The surface that this nanobody covered on pyruvate carboxylase subunit B was a patch of strands and loops, where a phenylalanine and nearby isoleucines lay among charged and polar residues. All structures and outcomes reported here were computed from a model, and remain plausible predictions that no measurement has checked.

Target sequence: MTKENGNEIAVKSTMPGIIIKIMVKVGEKVNEGDVTAILESMKMENDVKSPISGKVTRIFVKEDDTVNLDDILMIIKS

Starting nanobody: QVQLVESGGGLVQPGRSLRLSCAASGYTISTKLMAWYRQAPGKQRELVASINSNGHTDYADSVKGRFTISRDNGKNTVYLQMNSLKPEDTAVYYCNVNLSDYWGQGTQVTVSS

The predicted pose of the binder on its target:
């Protein structure tokens, strides 16, 4: 699997934090800008949005996971 | 210099088990998403199992319940326990770090009567 495929994009964490909620399921269609997960960072909730429209094919995290900047959360295929 | 070395493949009969290992050197895996992919002749690479730094695992439907991914951060090694092997599991298996573009030689698993 290559990153330059254009068909698949990793949704990555934008900051260190804790996954509060996963807003999508594998197989679900999403639009660019849709909220895919909610992070808690510094006691604030932060939306992690899909960078493209497509279908969620894999999810690599669950609620209560600790994540760092740029950790891969899920894959969206357009 | 990062190296990922897969081992443990072989020729086995259907219903048997194999355990694959992926030893990493030059790189610490404890904070990384680790994965096993496989590629059968004429097919695209398939992500079969992943384990994140928190220990959360995910599996392709075709292997769920039969394969188990694990990690030993002290040995900088990732494993794939493959039970109840079927002919359709025949492939070259690759270890991967953080869904990167780096691919080693892999290890061949052949399941045949």
């Amino acid at each position: 699997m290559t990153k330059e495929n254009g068909n698949e994009i990793a949704v990555k964490s934008t900051m260190p934090g804790i996954i509060i909620k996963i807003m999508v399921k594998v197989g679900e269609k999403v639009n660019e800008g849709d909220v895919t997960a909610i992070l808690e960072s510094m006691k604030m909730e932060n939306d992690v949005k899909s960078p493209i429209s497509g279908k969620v094919t894999r999810i690599f995290v669950k609620e209560d996971d600790t994540v760092n900047l740029d950790d891969i959360l899920m894959i969206i295929k357009s | 210099q990062v190296q990922l070395v897969e081992s443990g493949g072989g020729l086995v009969q259907p219903g048997r088990s194999l355990r694959l290992s992926c030893a990493a050197s030059g790189y610490t895996i404890s904070t990384k998403l680790m994965a096993w992919y496989r590629q059968a002749p004429g097919k695209q690479r398939e992500l079969v199992a992943s384990i994140n730094s928190n220990g959360h695992t995910d599996y392709a439907d075709s292997v769920k319940g039969r394969f188990t991914i694990s990690r030993d951060n002290g040995k900088n090694t990732v494993y794939l326990q493959m039970n109840s092997l079927k002919p359709e599991d025949t492939a070259v298996y690759y270890c991967n770090v953080n869904l990167s573009d780096y691919w080693g030689q892999g290890t061949q698993v052949t399941v045949s009567s």

Residues are numbered sequentially along each chain, not by an antibody scheme, and every edit is to the binder. At the start, binder L33 in CDR1, L47 in the framework, S50 and H56 in CDR2, and L99 in CDR3 gathered around target F60. Binder N52 hydrogen-bonded to target D65 and the F60 backbone, binder N54 to the backbone of target T66, and binder D58 formed a salt bridge with target R58.

For the H56->Y mutant, predicted affinity rose relative to the starting design. Both rings lay against target F60, V61 and K62, so no new partner explained the gain, though the larger tyrosine may have covered that stretch more fully. This mutant became the working design.

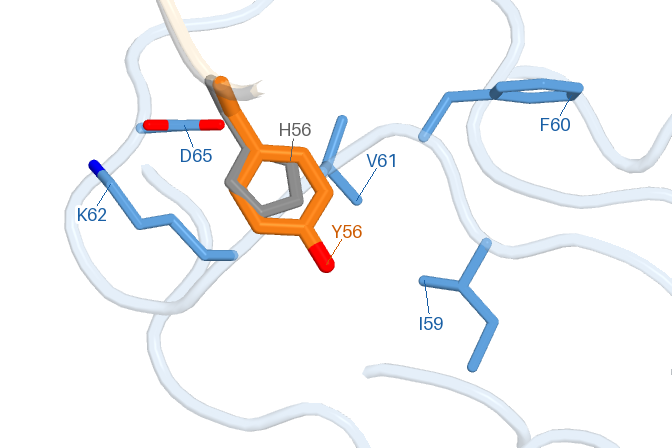
H56->Y is shown by target F60, V61 and K62, with the old side chain gray, the new one orange and target residues blue. Each close-up shows one of several predicted models, with close polar atoms joined by dashes; the discussion ignores those that don't recur across predictions.

Computed against the working design, M34->T + N54->K was negative for binding. Position 34 in CDR1 made no lasting contact either way. K54 kept the asparagine's contacts and added a hydrogen bond to target T66, but the binder shifted. Binder Y56 gained a bond to target D65 and binder N98 to the target D70 backbone, while binder L47 and S50 left target F60 and binder N52 lost its bond to D65. Those losses probably outweighed the gains.

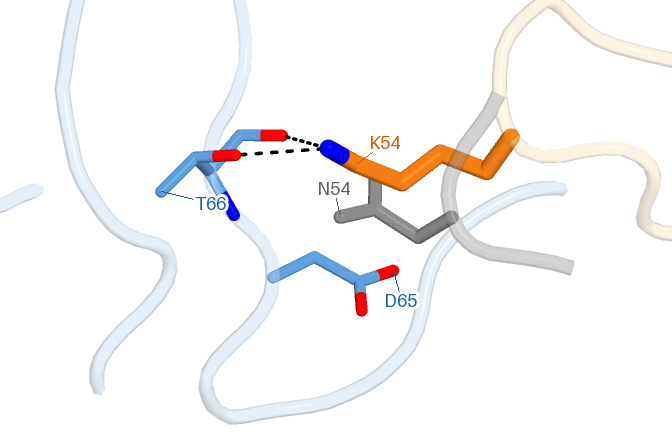
N54->K is shown beside target D65 and T66.

Against the working design, the D101->N mutant roughly tied on predicted affinity. The CDR3 aspartate had no regular partner and the asparagine only grazed target K3, suggesting that the negative charge mattered little. The edit was not kept.

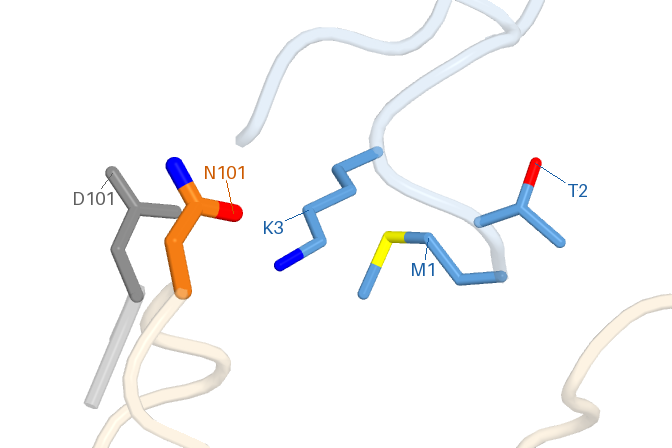
D101->N is shown with target M1, T2 and K3.

In the model, Y56->I + L99->F appeared to compromise binding severely. Y56 had rested on target F60, V61 and K62, and L99 on target F60 and I72. The mutant could not be placed reliably, so neither the lost ring at 56 nor the added bulk at 99 could be singled out.

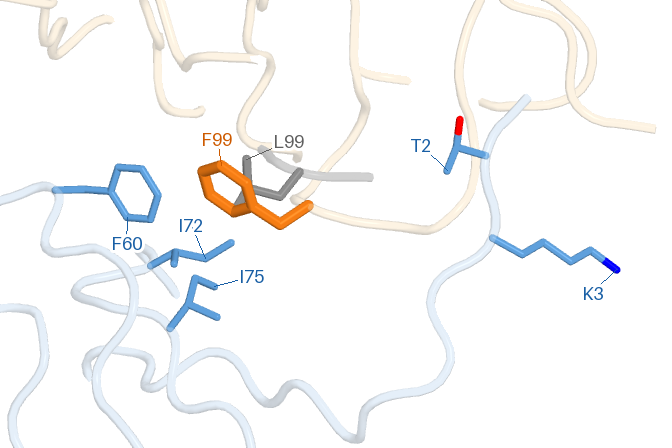
L99->F is shown with target F60, I72 and I75.

The computation for Y59->F + D101->R gave weaker binding than the working design. Position 59 in CDR2 brushed target R58 with or without its hydroxyl, while R101 reached target M1, which the aspartate had not. These contacts did not explain the loss.

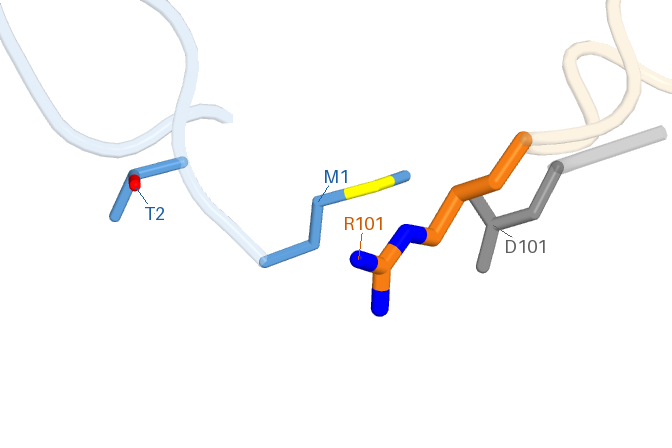
D101->R is shown near target M1 and T2.

By the model's reckoning, the N98->V mutant was a far weaker binder than the working design. This CDR3 asparagine had only skimmed target I72, yet with valine no dependable binding geometry emerged. A side chain branched close to the backbone may have disturbed the loop next to binder L99.

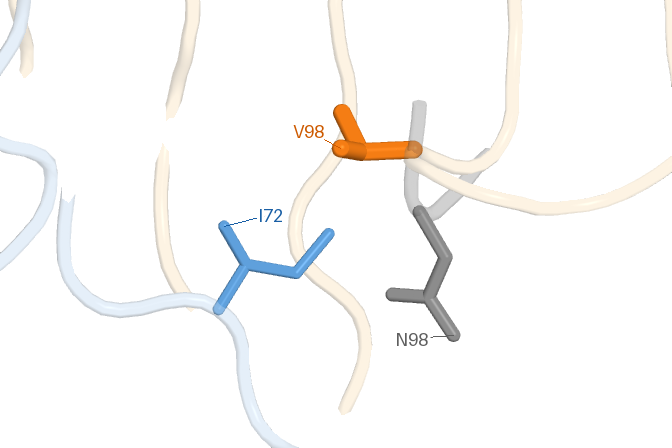
N98->V is laid onto the earlier design's pose, beside target I72.

For the N54->H + S100->N mutant, predicted affinity fell far below that of the working design. H54 preserved the old contacts with target D65 and T66 and added packing and another hydrogen bond at T66. Position 100 in CDR3, previously unengaged, made a main-chain hydrogen bond with target M1. The added contacts left the drop unexplained.

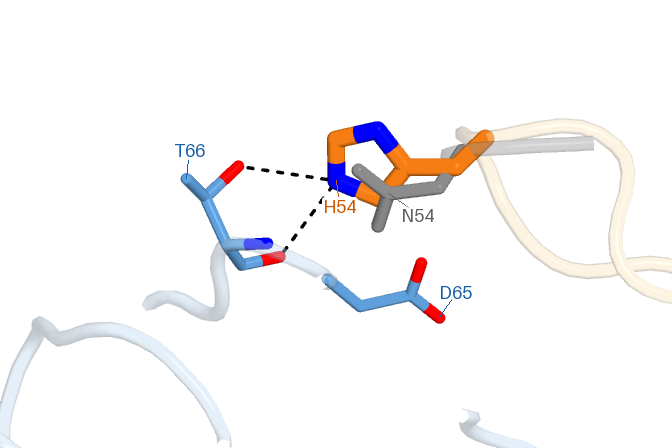
N54->H is shown beside target D65 and T66.

Computed against the working design, T28->S + S53->R was positive for binding. Position 28 in CDR1 stayed clear of the target. In CDR2, S53 had lacked a partner, whereas the long, positive arginine formed a salt bridge with target D71, and binder N54 settled against target T66. The bridge was the likelier cause, though it was not tested alone. Both edits entered the working design.

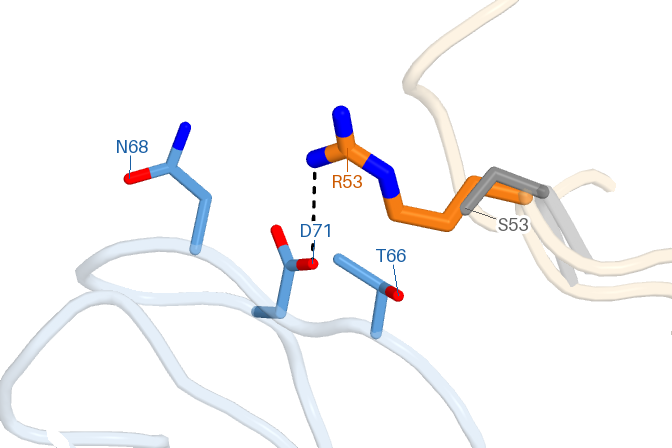
S53->R is shown with target T66, N68 and D71.

Against the working design, the M34->T + N98->Q mutant won on predicted affinity. Position 34 again had no lasting contact. Where N98 had merely brushed target I72, Q98 hydrogen-bonded to the backbone of target D70, plausibly because its extra methylene brought the amide within reach. The share of each edit was unknown, and both were carried forward.

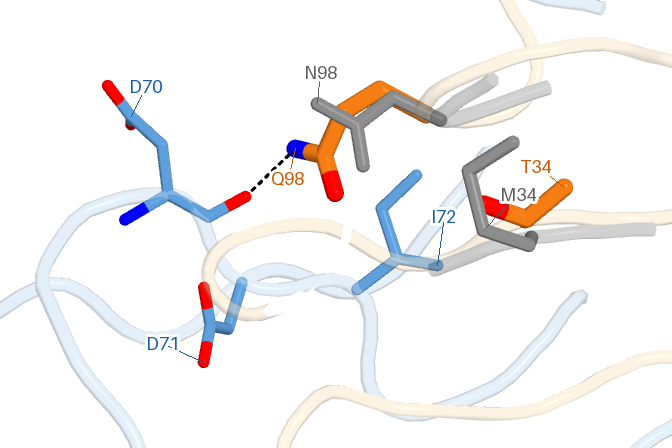
M34->T + N98->Q is shown with target D70, D71 and I72.

In the model, Y56->S appeared to compromise binding badly. Serine still met target K62 and gained a hydrogen bond to target D65, while binder R53 and N54 added bonds to target T66. However, the ring's cover over target F60 and V61 was gone, and the new polar contacts apparently could not replace it.

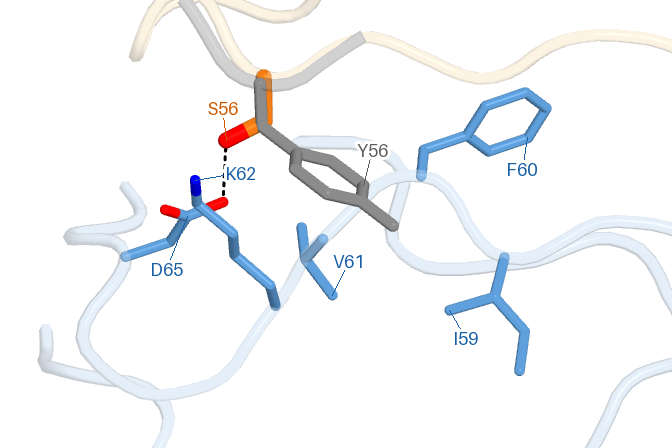
Y56->S is shown with target F60, V61, K62 and D65.

The computation for Y56->D + Y59->K gave much weaker binding than the working design. D56 touched target K62 but gave up F60 and V61, and it brought a negative charge close to target D65, where repulsion was likely. K59 only grazed target R58, as the tyrosine had, which made position 56 the stronger suspect.

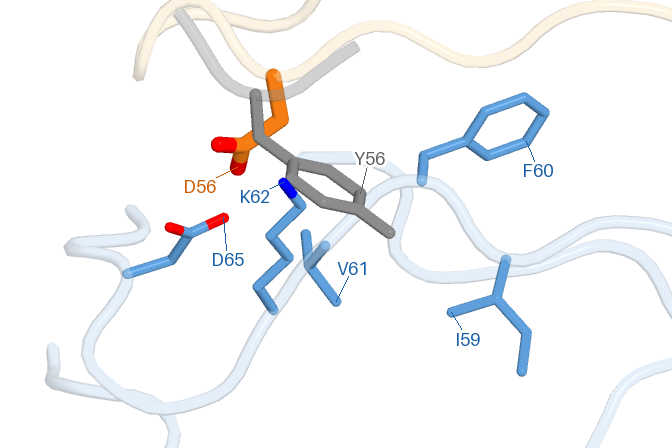
Y56->D is shown beside target F60, V61, K62 and D65.

By the model's reckoning, the Y56->W + Y59->W mutant was a weaker binder than the working design. W56 still lay along target F60, V61 and K62. W59 lost the light contact with target R58, and binder D58 lost its salt bridge to that arginine. Either bulky indole might have displaced the aspartate, which sat between them in the chain.

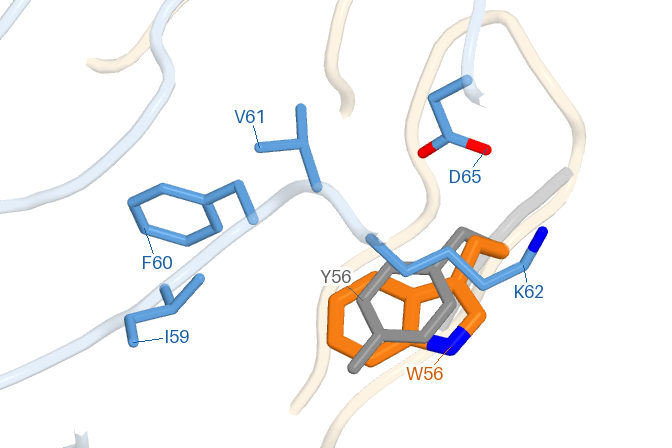
Y56->W is shown with target F60, V61 and K62.

For the N52->G mutant, predicted affinity fell steeply relative to the working design. Glycine removed the CDR2 amide that had linked target D65 and the F60 backbone, and the model found no trustworthy placement. Those bonds probably anchored the loop, although glycine's flexibility could also have hurt.

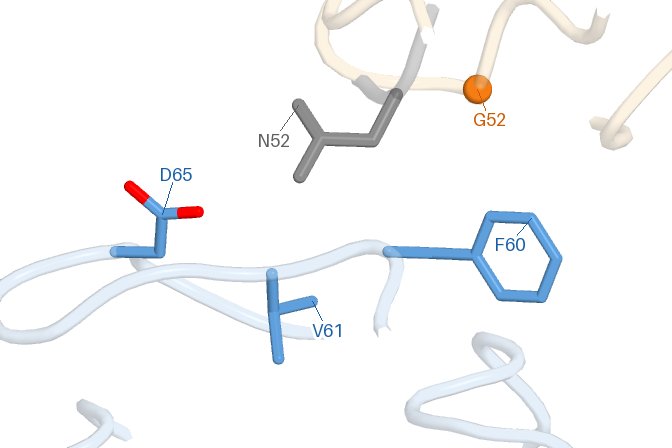
N52->G is shown with target F60, V61 and D65.

Computed against the working design, L33->I + L99->R was strongly negative for binding. Both leucines had pressed on target F60 and I72, with L99 also reaching target M1 and I75. The mutant's position on the target was too uncertain to read. A charge would be expected to suit this greasy patch poorly, but the altered branching at 33 may have contributed.

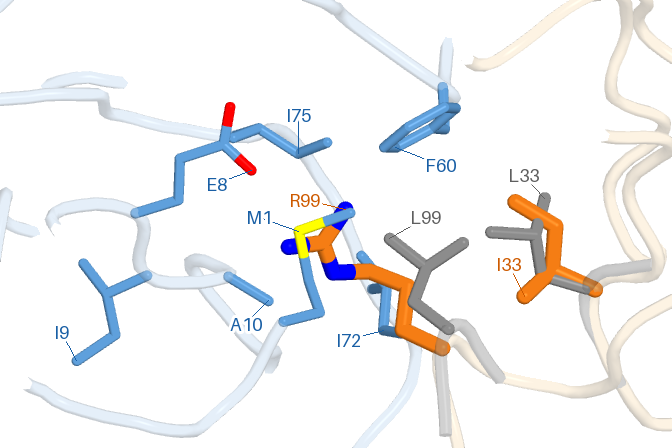
L33->I + L99->R is laid onto the earlier design's pose, near target M1, F60, I72 and I75.

Against the working design, the Y56->G mutant lost heavily on predicted affinity. Glycine retained none of the tyrosine's contacts with target F60, V61 and K62. Like the serine mutant, this lone edit suggested that the position needed a substantial side chain across that stretch.

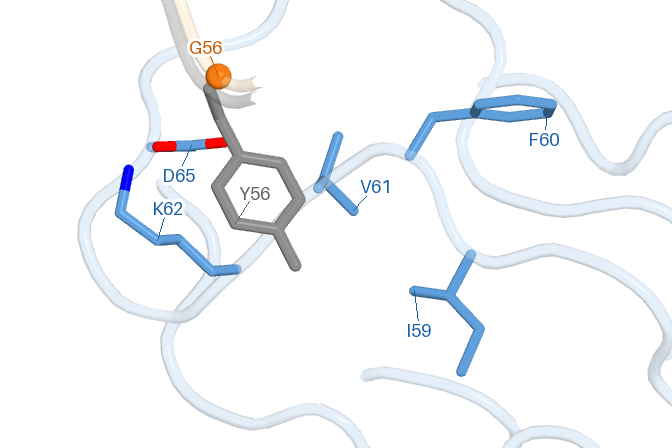
Y56->G is shown beside target F60, V61 and K62.

In the model, Y56->F + L99->F appeared to impair binding greatly. F56 kept the tyrosine's partners, but F99 left target M1, F60 and I72 and lay against target A10 and I75. This pointed to a poor fit of the ring in the leucine's place, without excluding a cost for the missing hydroxyl at 56.

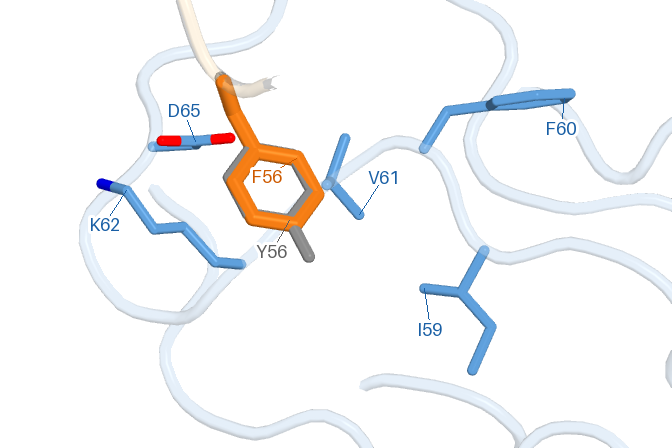
Y56->F is shown with target F60, V61 and K62.

The computation for D101->S gave essentially unaltered binding. Serine gave up only the aspartate's glancing contact with target M1, consistent with a position on the edge of the interface. The working design kept D101.

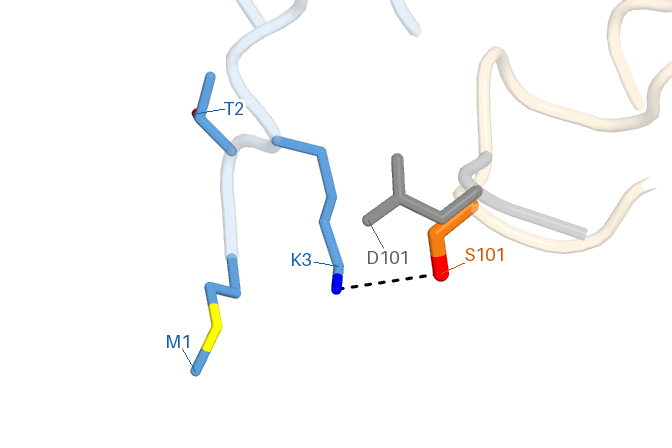
D101->S is shown near target M1, T2 and K3.

By the model's reckoning, the Q98->L + L99->M mutant was a much weaker binder than the working design. L98 traded the hydrogen bond to the target D70 backbone for contact with target F60 and I72. M99 held on to I72 alone, and binder L33 lost touch with it. The extra hydrophobic residue seemed to rearrange the existing cluster more than extend it.

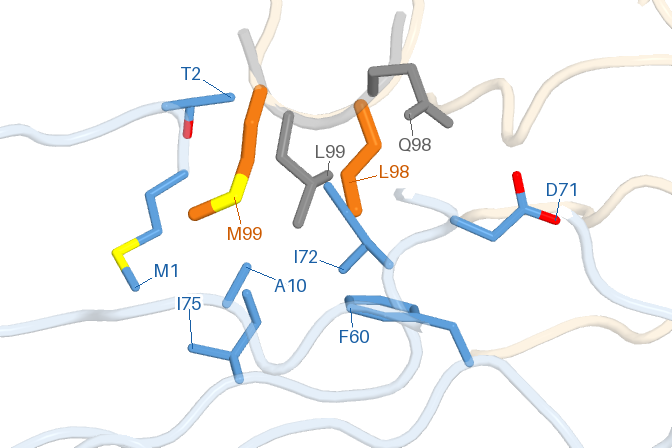
Q98->L + L99->M is shown with target M1, F60, I72 and I75.

For the S50->H + D101->T mutant, predicted affinity dropped sharply relative to the working design. H50 met target F60 as serine had, and T101 lost the faint contact with target M1. Elsewhere, binder D58 lost its bridge to target R58, and binder Q98 its bond to target D70. Since other small polar residues at 101 had been neutral, crowding by histidine was the more plausible cause.

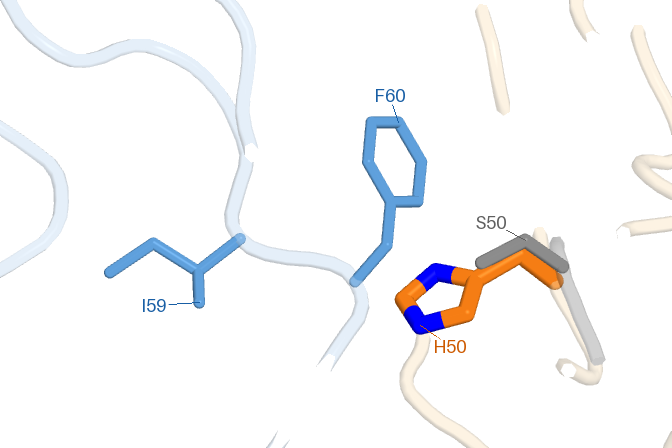
S50->H is shown beside target I59 and F60.

The best design overall carried T28->S + M34->T + S53->R + H56->Y + N98->Q. It was predicted to bind far better than the start, and its interface was modelled with confidence.

Final nanobody: QVQLVESGGGLVQPGRSLRLSCAASGYSISTKLTAWYRQAPGKQRELVASINRNGYTDYADSVKGRFTISRDNGKNTVYLQMNSLKPEDTAVYYCNVQLSDYWGQGTQVTVSS

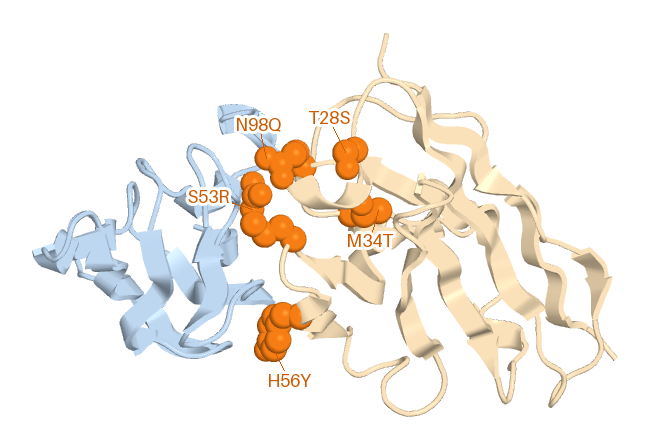
The whole final complex is shown with the target pale blue, the binder pale orange and the side chains that differ from the start as orange spheres.

The predictions favored a binder that enclosed target F60 and its hydrophobic neighbors, using leucines at 33, 47 and 99, a small serine at 50 and tyrosine at 56. Around that core they favored well-placed polar groups: asparagine at 52 for target D65 and the F60 backbone, asparagine at 54 for target T66, arginine at 53 for target D71, aspartate at 58 for target R58, and glutamine at 98 for the target D70 backbone. Single edits supported the choices at 52 and 56 most directly, while the rest leaned on paired edits or contacts alone.

The predictions disfavored glycine at binder position 52, small residues at 56 and valine at 98. Less certainly, they argued against an acid at 56, larger residues at 50 or 54, and replacing the leucine at 99, whereas 101 tolerated asparagine or serine. Extra hydrogen bonds at the rim did not rescue predicted binding when the cover over target F60 was lost.